The target is an ester cyclase from Burkholderiales.

Target sequence: MPNSAENIAITRRLSAAIGNKDFEAIGQLISPNYAHARPGLADTLPSIVPKGPKPADPVQGFLAAIEAVHANFETWHVIVDEEVASGDTVVSRQRIVGRYRYRVEGSSIDKPAFEFPMVVMFKIKDSRVVRVWALGDELGFLKALGIAVPPLRKALP

Starting binder: MFVFFFIIFYLLLSQLSDKEMEEMVKQVEEAKTLEEVYKVMIERAKKVSGGKFGVSVETLLKMAGFSDLDEEEYVENLREYVREVKKNR

Folding the sequences together gives this model.
Amino acid sequence: MPNSAENIAITRRLSAAIGNKDFEAIGQLISPNYAHARPGLADTLPSIVPKGPKPADPVQGFLAAIEAVHANFETWHVIVDEEVASGDTVVSRQRIVGRYRYRVEGSSIDKPAFEFPMVVMFKIKDSRVVRVWALGDELGFLKALGIAVPPLRKALP
Amino acid sequence: MFVFFFIIFYLLLSQLSDKEMEEMVKQVEEAKTLEEVYKVMIERAKKVSGGKFGVSVETLLKMAGFSDLDEEEYVENLREYVREVKKNR
Repeated sequence: MPNSAENIAITRRLSAAIGNKDFEAIGQLISPNYAHARPGLADTLPSIVPKGPKPADPVQGFLAAIEAVHANFETWHVIVDEEVASGDTVVSRQRIVGRYRYRVEGSSIDKPAFEFPMVVMFKIKDSRVVRVWALGDELGFLKALGIAVPPLRKALP
Repeated sequence: MFVFFFIIFYLLLSQLSDKEMEEMVKQVEEAKTLEEVYKVMIERAKKVSGGKFGVSVETLLKMAGFSDLDEEEYVENLREYVREVKKNR
């Protein structure tokens, strides 16, 4: 059984590789069966974030998502603030810190800066990350970008 | 990563003029494949961003998601998404 320090090192390397666009390292650090879940806006406000289809190749899908994000932010850095490890699991308190690439209509600030705090739960198997569950301050992210949150529909009977 | 990307998509598409928004919604309603929907959405996002929106259709087709929707279900989901972008702006 890999020890907690080894698992923490794996998640730190993955987080750094994501921020540095090190696609070779990412491919070595995640399982071919990689899957992730992120409860949040996709579940509660699909008008802002639609659910995506299941990718045919989870690794290539993840790499494509990282490419897409970096192409649309001027800077995108992953900062690991603290970690707790137990068994096959690492829980990491992180921040994404960056700058939006575009001017936002109605904003006095070109390329606004943002900070996105989140908690990431990694499951490690065979020295690779096989599952991620993540939760973050998505409302704060929308606020930083000046996106108005539409009213929620009333609860269904 | 999927969430951050679609938040950006929402932000850019919500800045379309009323006329361009109507045109995009109609084009997405008429599109038959996910590729066709993405082409429409990307072209609109590129226009709003002054060409800076840097994602290809091929990249979006590969991108990781987290649902078991088939293509037809997801195309309908994207139709609803663009209708809501128009409604909520």

Every structure here is modeled, so read each effect on binding as a prediction, not a measurement.

The first candidate combines F6K, L12F, F53M and L78M. In the starting binder, F6 lies against the target's V49 and P50, L12 grazes Y100, F53 meets N72 and L78 rests on P50. The combination is predicted to diminish binding sharply, and no reliable pose emerges. A charged lysine may suit the nonpolar V49 and P50 poorly, though any of the four substitutions could be responsible.

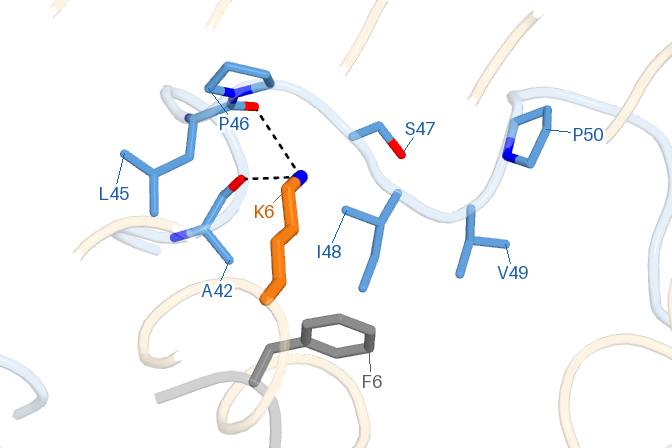
F6K beside target V49 and P50, with the old side chain in gray, the new one in orange and target residues in blue. Dashes in these pictures mark polar contacts in a single prediction; some don't hold up in repeat predictions, and the text doesn't count them.

Next come V3A and N77R. V3 contacts the target's R38 and V49, while N77 hydrogen-bonds to its K51 backbone. This pair ranks far worse, with no dependable placement. Alanine may leave a gap, or arginine may be unwelcome near a lysine.

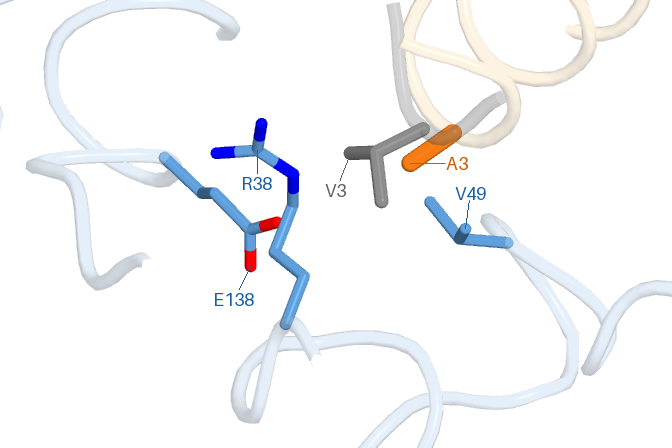
V3A with target R38, V49 and E138.

L69Y, L78F, Y81R and V85H arrive together. L69 skims the target's K51 and P53, L78 touches P50, Y81 covers S47, I48 and P50, and V85 just reaches S47. The candidate badly underperforms in silico and cannot be positioned with confidence. Losing the ring at position 81 is one plausible cause.

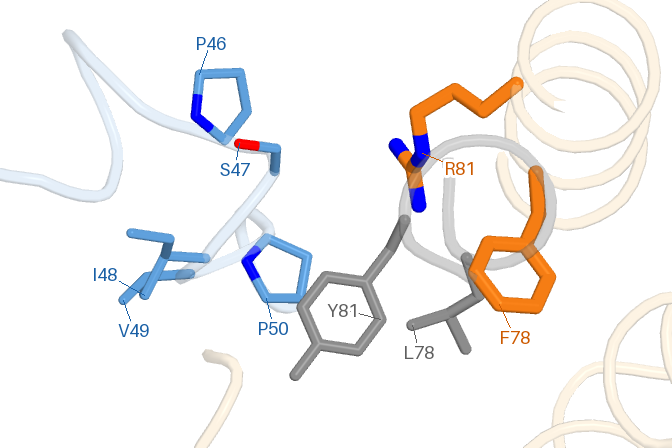
Y81R and L78F, overlaid on the earlier pose, along target P46 to P50.

S67N alters a binder loop residue that hydrogen-bonds to the backbone of target G52 and K54. The ranking hardly moves. Asparagine only brushes K54, suggesting that those bonds contribute little. The starting design remains the template, the best design so far.

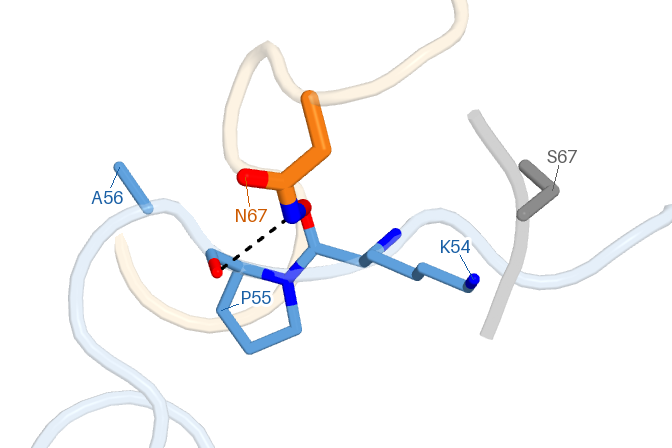
S67N near target K54, P55 and A56, with the old binder overlaid on the new pose.

F5Y and L11F change the binder's first helix, where F5 leans on target A68 and L11 nestles among Y100, V104 and I147. Together they are expected to reduce affinity. The pose is uncertain, but both residues grow, so crowding is possible.

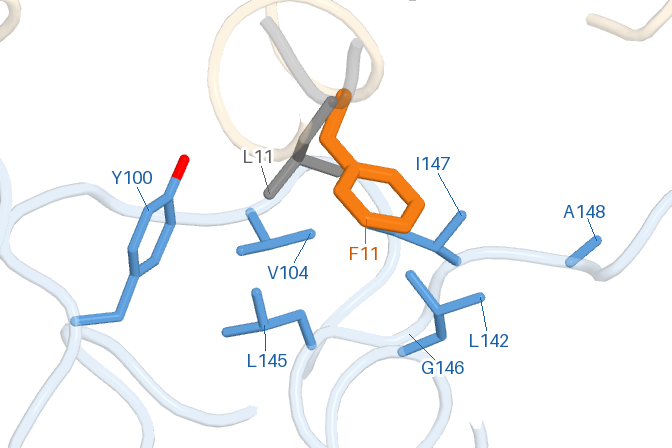
L11F, overlaid on the earlier pose, among target Y100, V104, L145 and I147.

On the same helix, I8Y replaces an isoleucine tucked against the target's F73 and Y100. It ranks worse and yields no trustworthy pose. The likely explanation is that a tyrosine needs more room than these aromatic neighbors leave.

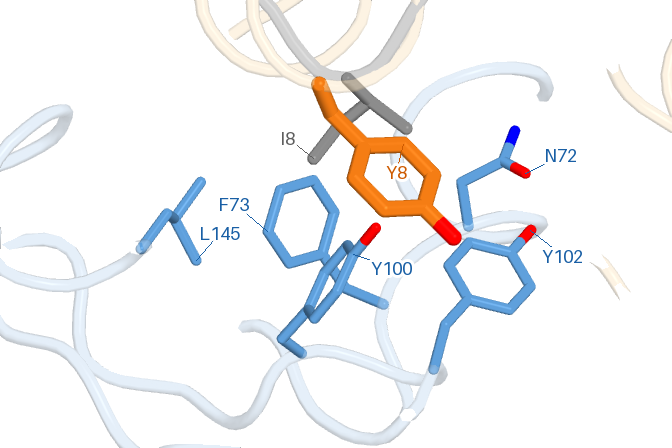
I8Y, overlaid on the earlier pose, near target F73, Y100 and Y102.

K62A trims a lysine in faint contact with target Q60, G61 and A64. Predicted binding is essentially unchanged. Alanine grazes the same residues and P55, so the lysine was probably adding little.

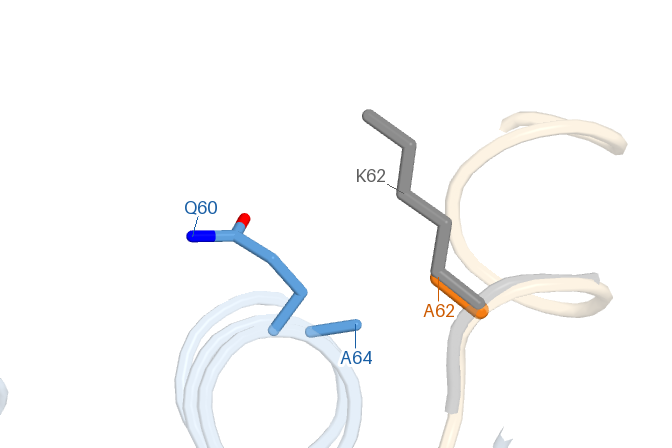
K62A beside target Q60 and A64.

F2Y and Y81W both face one target loop, F2 at K51 and G52, and Y81 at S47, I48 and P50. The pair is predicted to boost binding and becomes the template. Y2 extends its contact to V49 and P50 and hydrogen-bonds to the backbone of P50, K51 and G52. W81 retains the old contacts and adds bonds to the S47 and I48 backbone. Both rings carry a hydrogen-bond donor, which plausibly suits a loop offering nonpolar surface and exposed carbonyls, but their contributions cannot be separated.

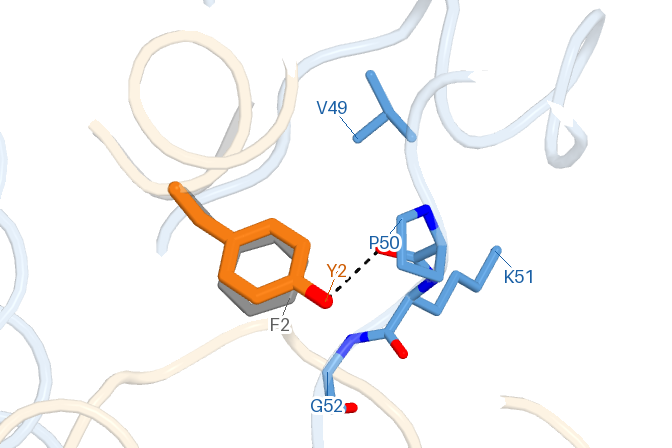
F2Y against target V49, P50, K51 and G52.

F53I and G54Y modify a binder loop where F53 presses on target N72 and G54 barely reaches it. The candidate ranks far below the template. Y54 gains a backbone hydrogen bond to N72 and contact with Y102, but I53 scarcely touches N72, and binder V55 loses target A68. The loop may need its phenylalanine, its flexible glycine or both.

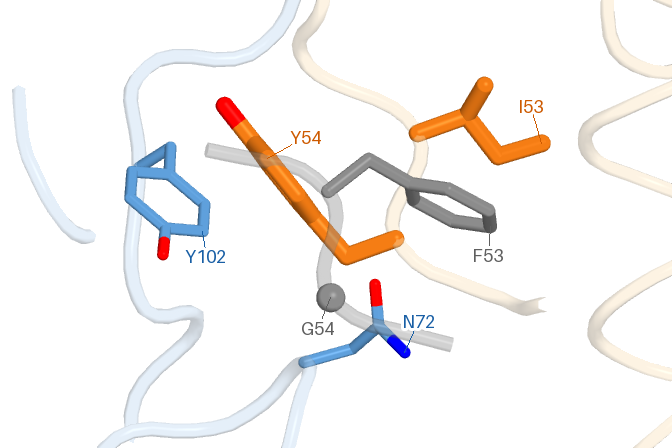
G54Y and F53I with target N72 and Y102.

G65S adds a side chain where the binder's backbone hydrogen-bonds to that of target P53. It performs about as well as the template in silico and is not kept. Serine settles against P55 and A56 instead, apparently an even trade.

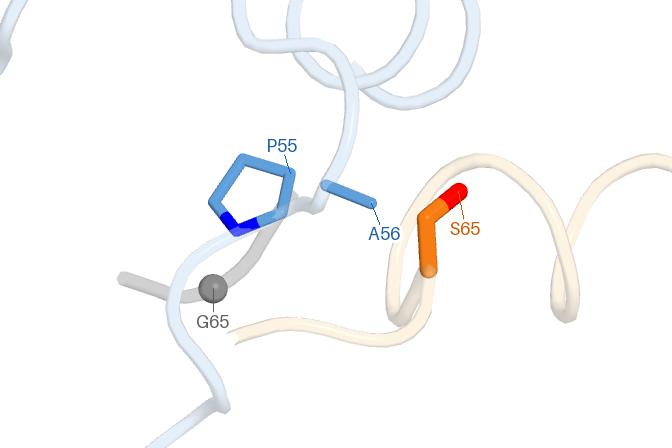
G65S beside target P55 and A56, with the old binder overlaid on the new pose.

Another candidate brings M1W, F5M, Q15H and K62M. M1 sits among the target's A65, I66, V69 and W76, F5 meets A68, Q15 skims V104 and E105, and K62 lies loosely by Q60, G61 and A64. The set is expected to reduce affinity. W1 reaches I18, F62 and I96 but gives up I66, M5 keeps A68, H15 bonds to the E105 backbone and M62 touches Q60. Binder F4 loses target I96, hinting that tryptophan crowds its neighbor, although the contacts do not settle the cause.

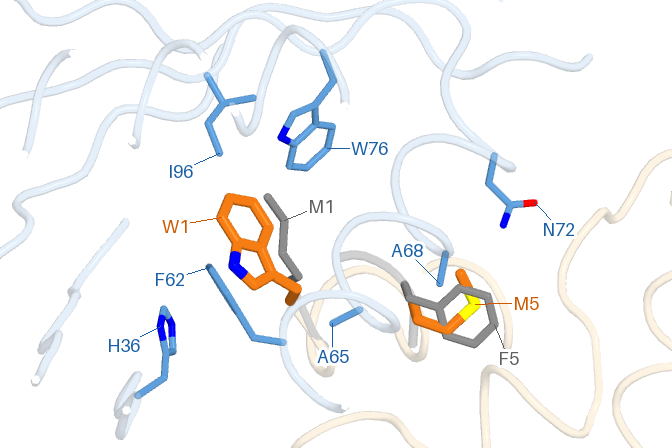
M1W and F5M among target F62, A65, A68, W76 and I96.

F66I swaps out a binder loop residue resting on target H36. The predicted effect is negligible, and the template stands. Isoleucine contacts P53 instead, while nearby backbone hydrogen bonds rearrange, suggesting an adaptable part of the interface.

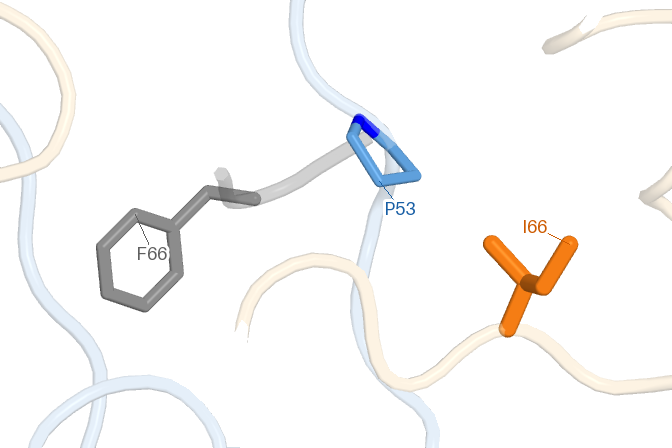
F66I next to target P53, with the old binder overlaid on the new pose.

F6Y adds a hydroxyl to the ring lying on target P50. This outperforms the template in silico and replaces it. Y6 still lies on P50, a common pairing of aromatic ring and proline. Elsewhere, binder G54 gains a backbone hydrogen bond to target N72, and V55 loses A68. The contacts do not clearly explain the gain.

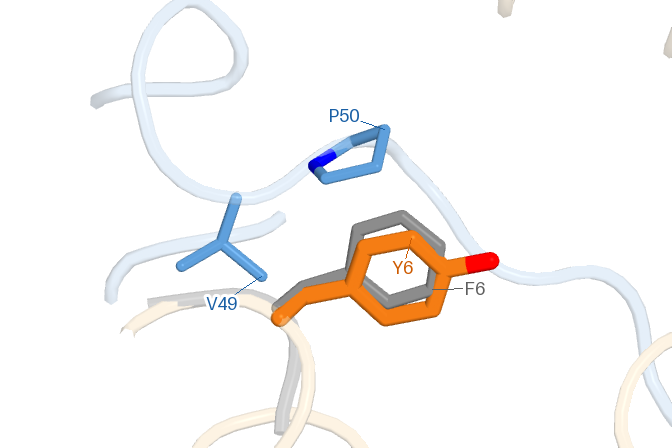
F6Y beside target V49 and P50.

F53L is paired with S67R. F53 contacts target N72, while S67 by now has no consistent partner. These substitutions are predicted to diminish binding greatly. L53 only grazes N72 and Y102, R67 finds no stable contact, and the bond from binder G54 to N72 disappears. Since position 67 tolerated asparagine, suspicion falls on the lost ring, though arginine was never tried there alone.

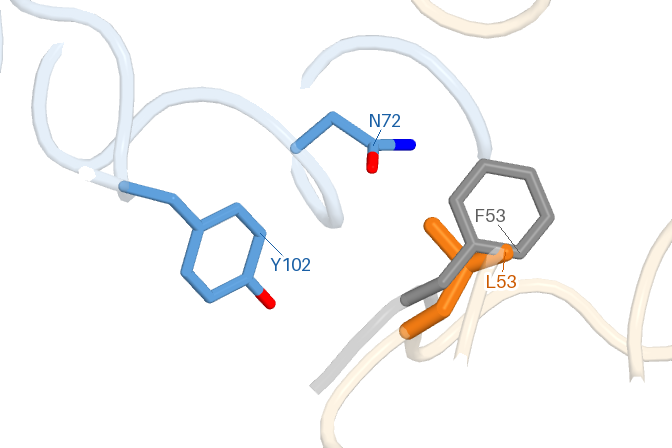
F53L with target N72 and Y102.

G65K comes with W81Y. G65 lightly touches the target's K54, P55 and A56, and W81 spans S47, I48 and P50 with two backbone partners. The result ranks much worse. K65 holds no lasting contact, and Y81 keeps I48 and P50 but lets go of S47. That fits a preference for tryptophan, though placing lysine near the target's K54 could also hurt.

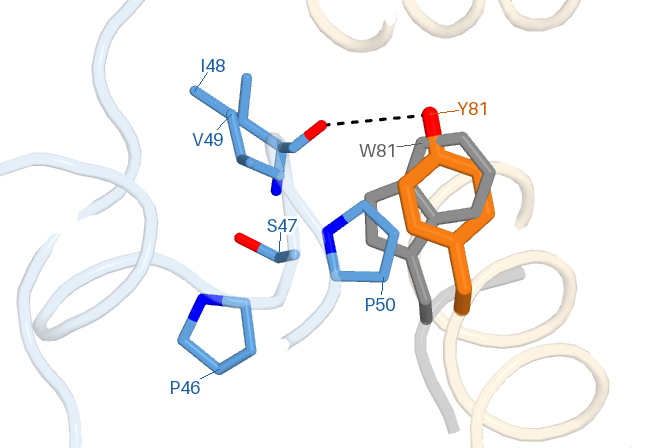
W81Y along target P46 to P50.

M1F, F4Y, I8V and K62R are tried together. M1 contacts the target's A65, I66, V69 and W76; F4 meets W76, I96, F116 and F141; I8 touches F73, Y100 and Y102; and K62 skims Q60, G61 and A64. The candidate is expected to enhance affinity and becomes the template. F1 keeps methionine's partners and adds I18 and F62, Y4 exchanges I96 for M118, and V8 adds N72. R62 rests on A64, hydrogen-bonds to Q60 and forms a salt bridge with E67. Better pocket filling and the new charge pair may both help, but no single substitution can claim the gain.

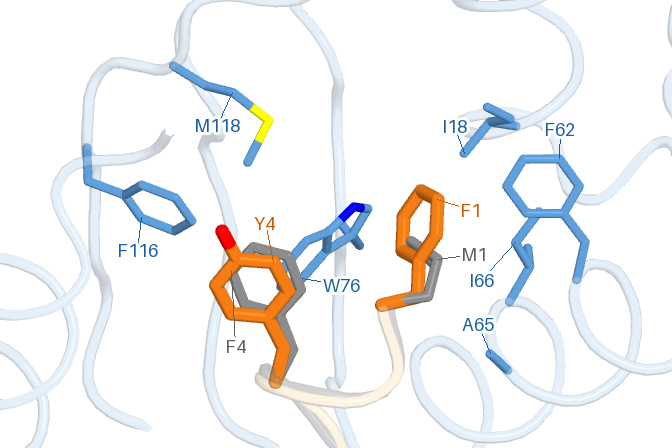
F4Y and M1F among target I18, F62, W76, F116 and M118.

This design is the best overall. It carries M1F, F2Y, F4Y, F6Y, I8V, K62R and Y81W, has a confidently modeled interface and ranks far better than the start.

Final binder: FYVYFYIVFYLLLSQLSDKEMEEMVKQVEEAKTLEEVYKVMIERAKKVSGGKFGVSVETLLRMAGFSDLDEEEYVENLREWVREVKKNR

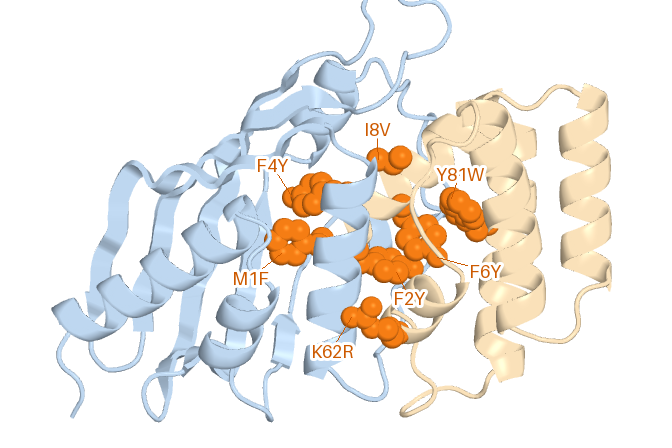
The final complex, with the target in pale blue, the binder in pale orange and side chains that differ from the start as orange spheres.

For this target, the predictions favor a binder whose N-terminus and first helix fill a hydrophobic site. The best design places phenylalanine at position 1 and tyrosine at 4 around the target's W76, with compact aliphatic residues at 7, 8 and 11 against its F141, F73, Y100 and I147. The target loop from S47 to G52 appears to want aromatics at binder positions 2, 6 and 81, with Y2 and W81 also bonding to its backbone. Binder F53 is worth keeping beside target N72, and R62 offers a partner for target E67.

Binder positions 65 to 67 seem to tolerate modest changes. The predictions disfavor tyrosine at 8 and, less certainly because these came in combinations, tryptophan at 1, loss of the ring at 53, and positive charges at 6, 65, 77 or 81.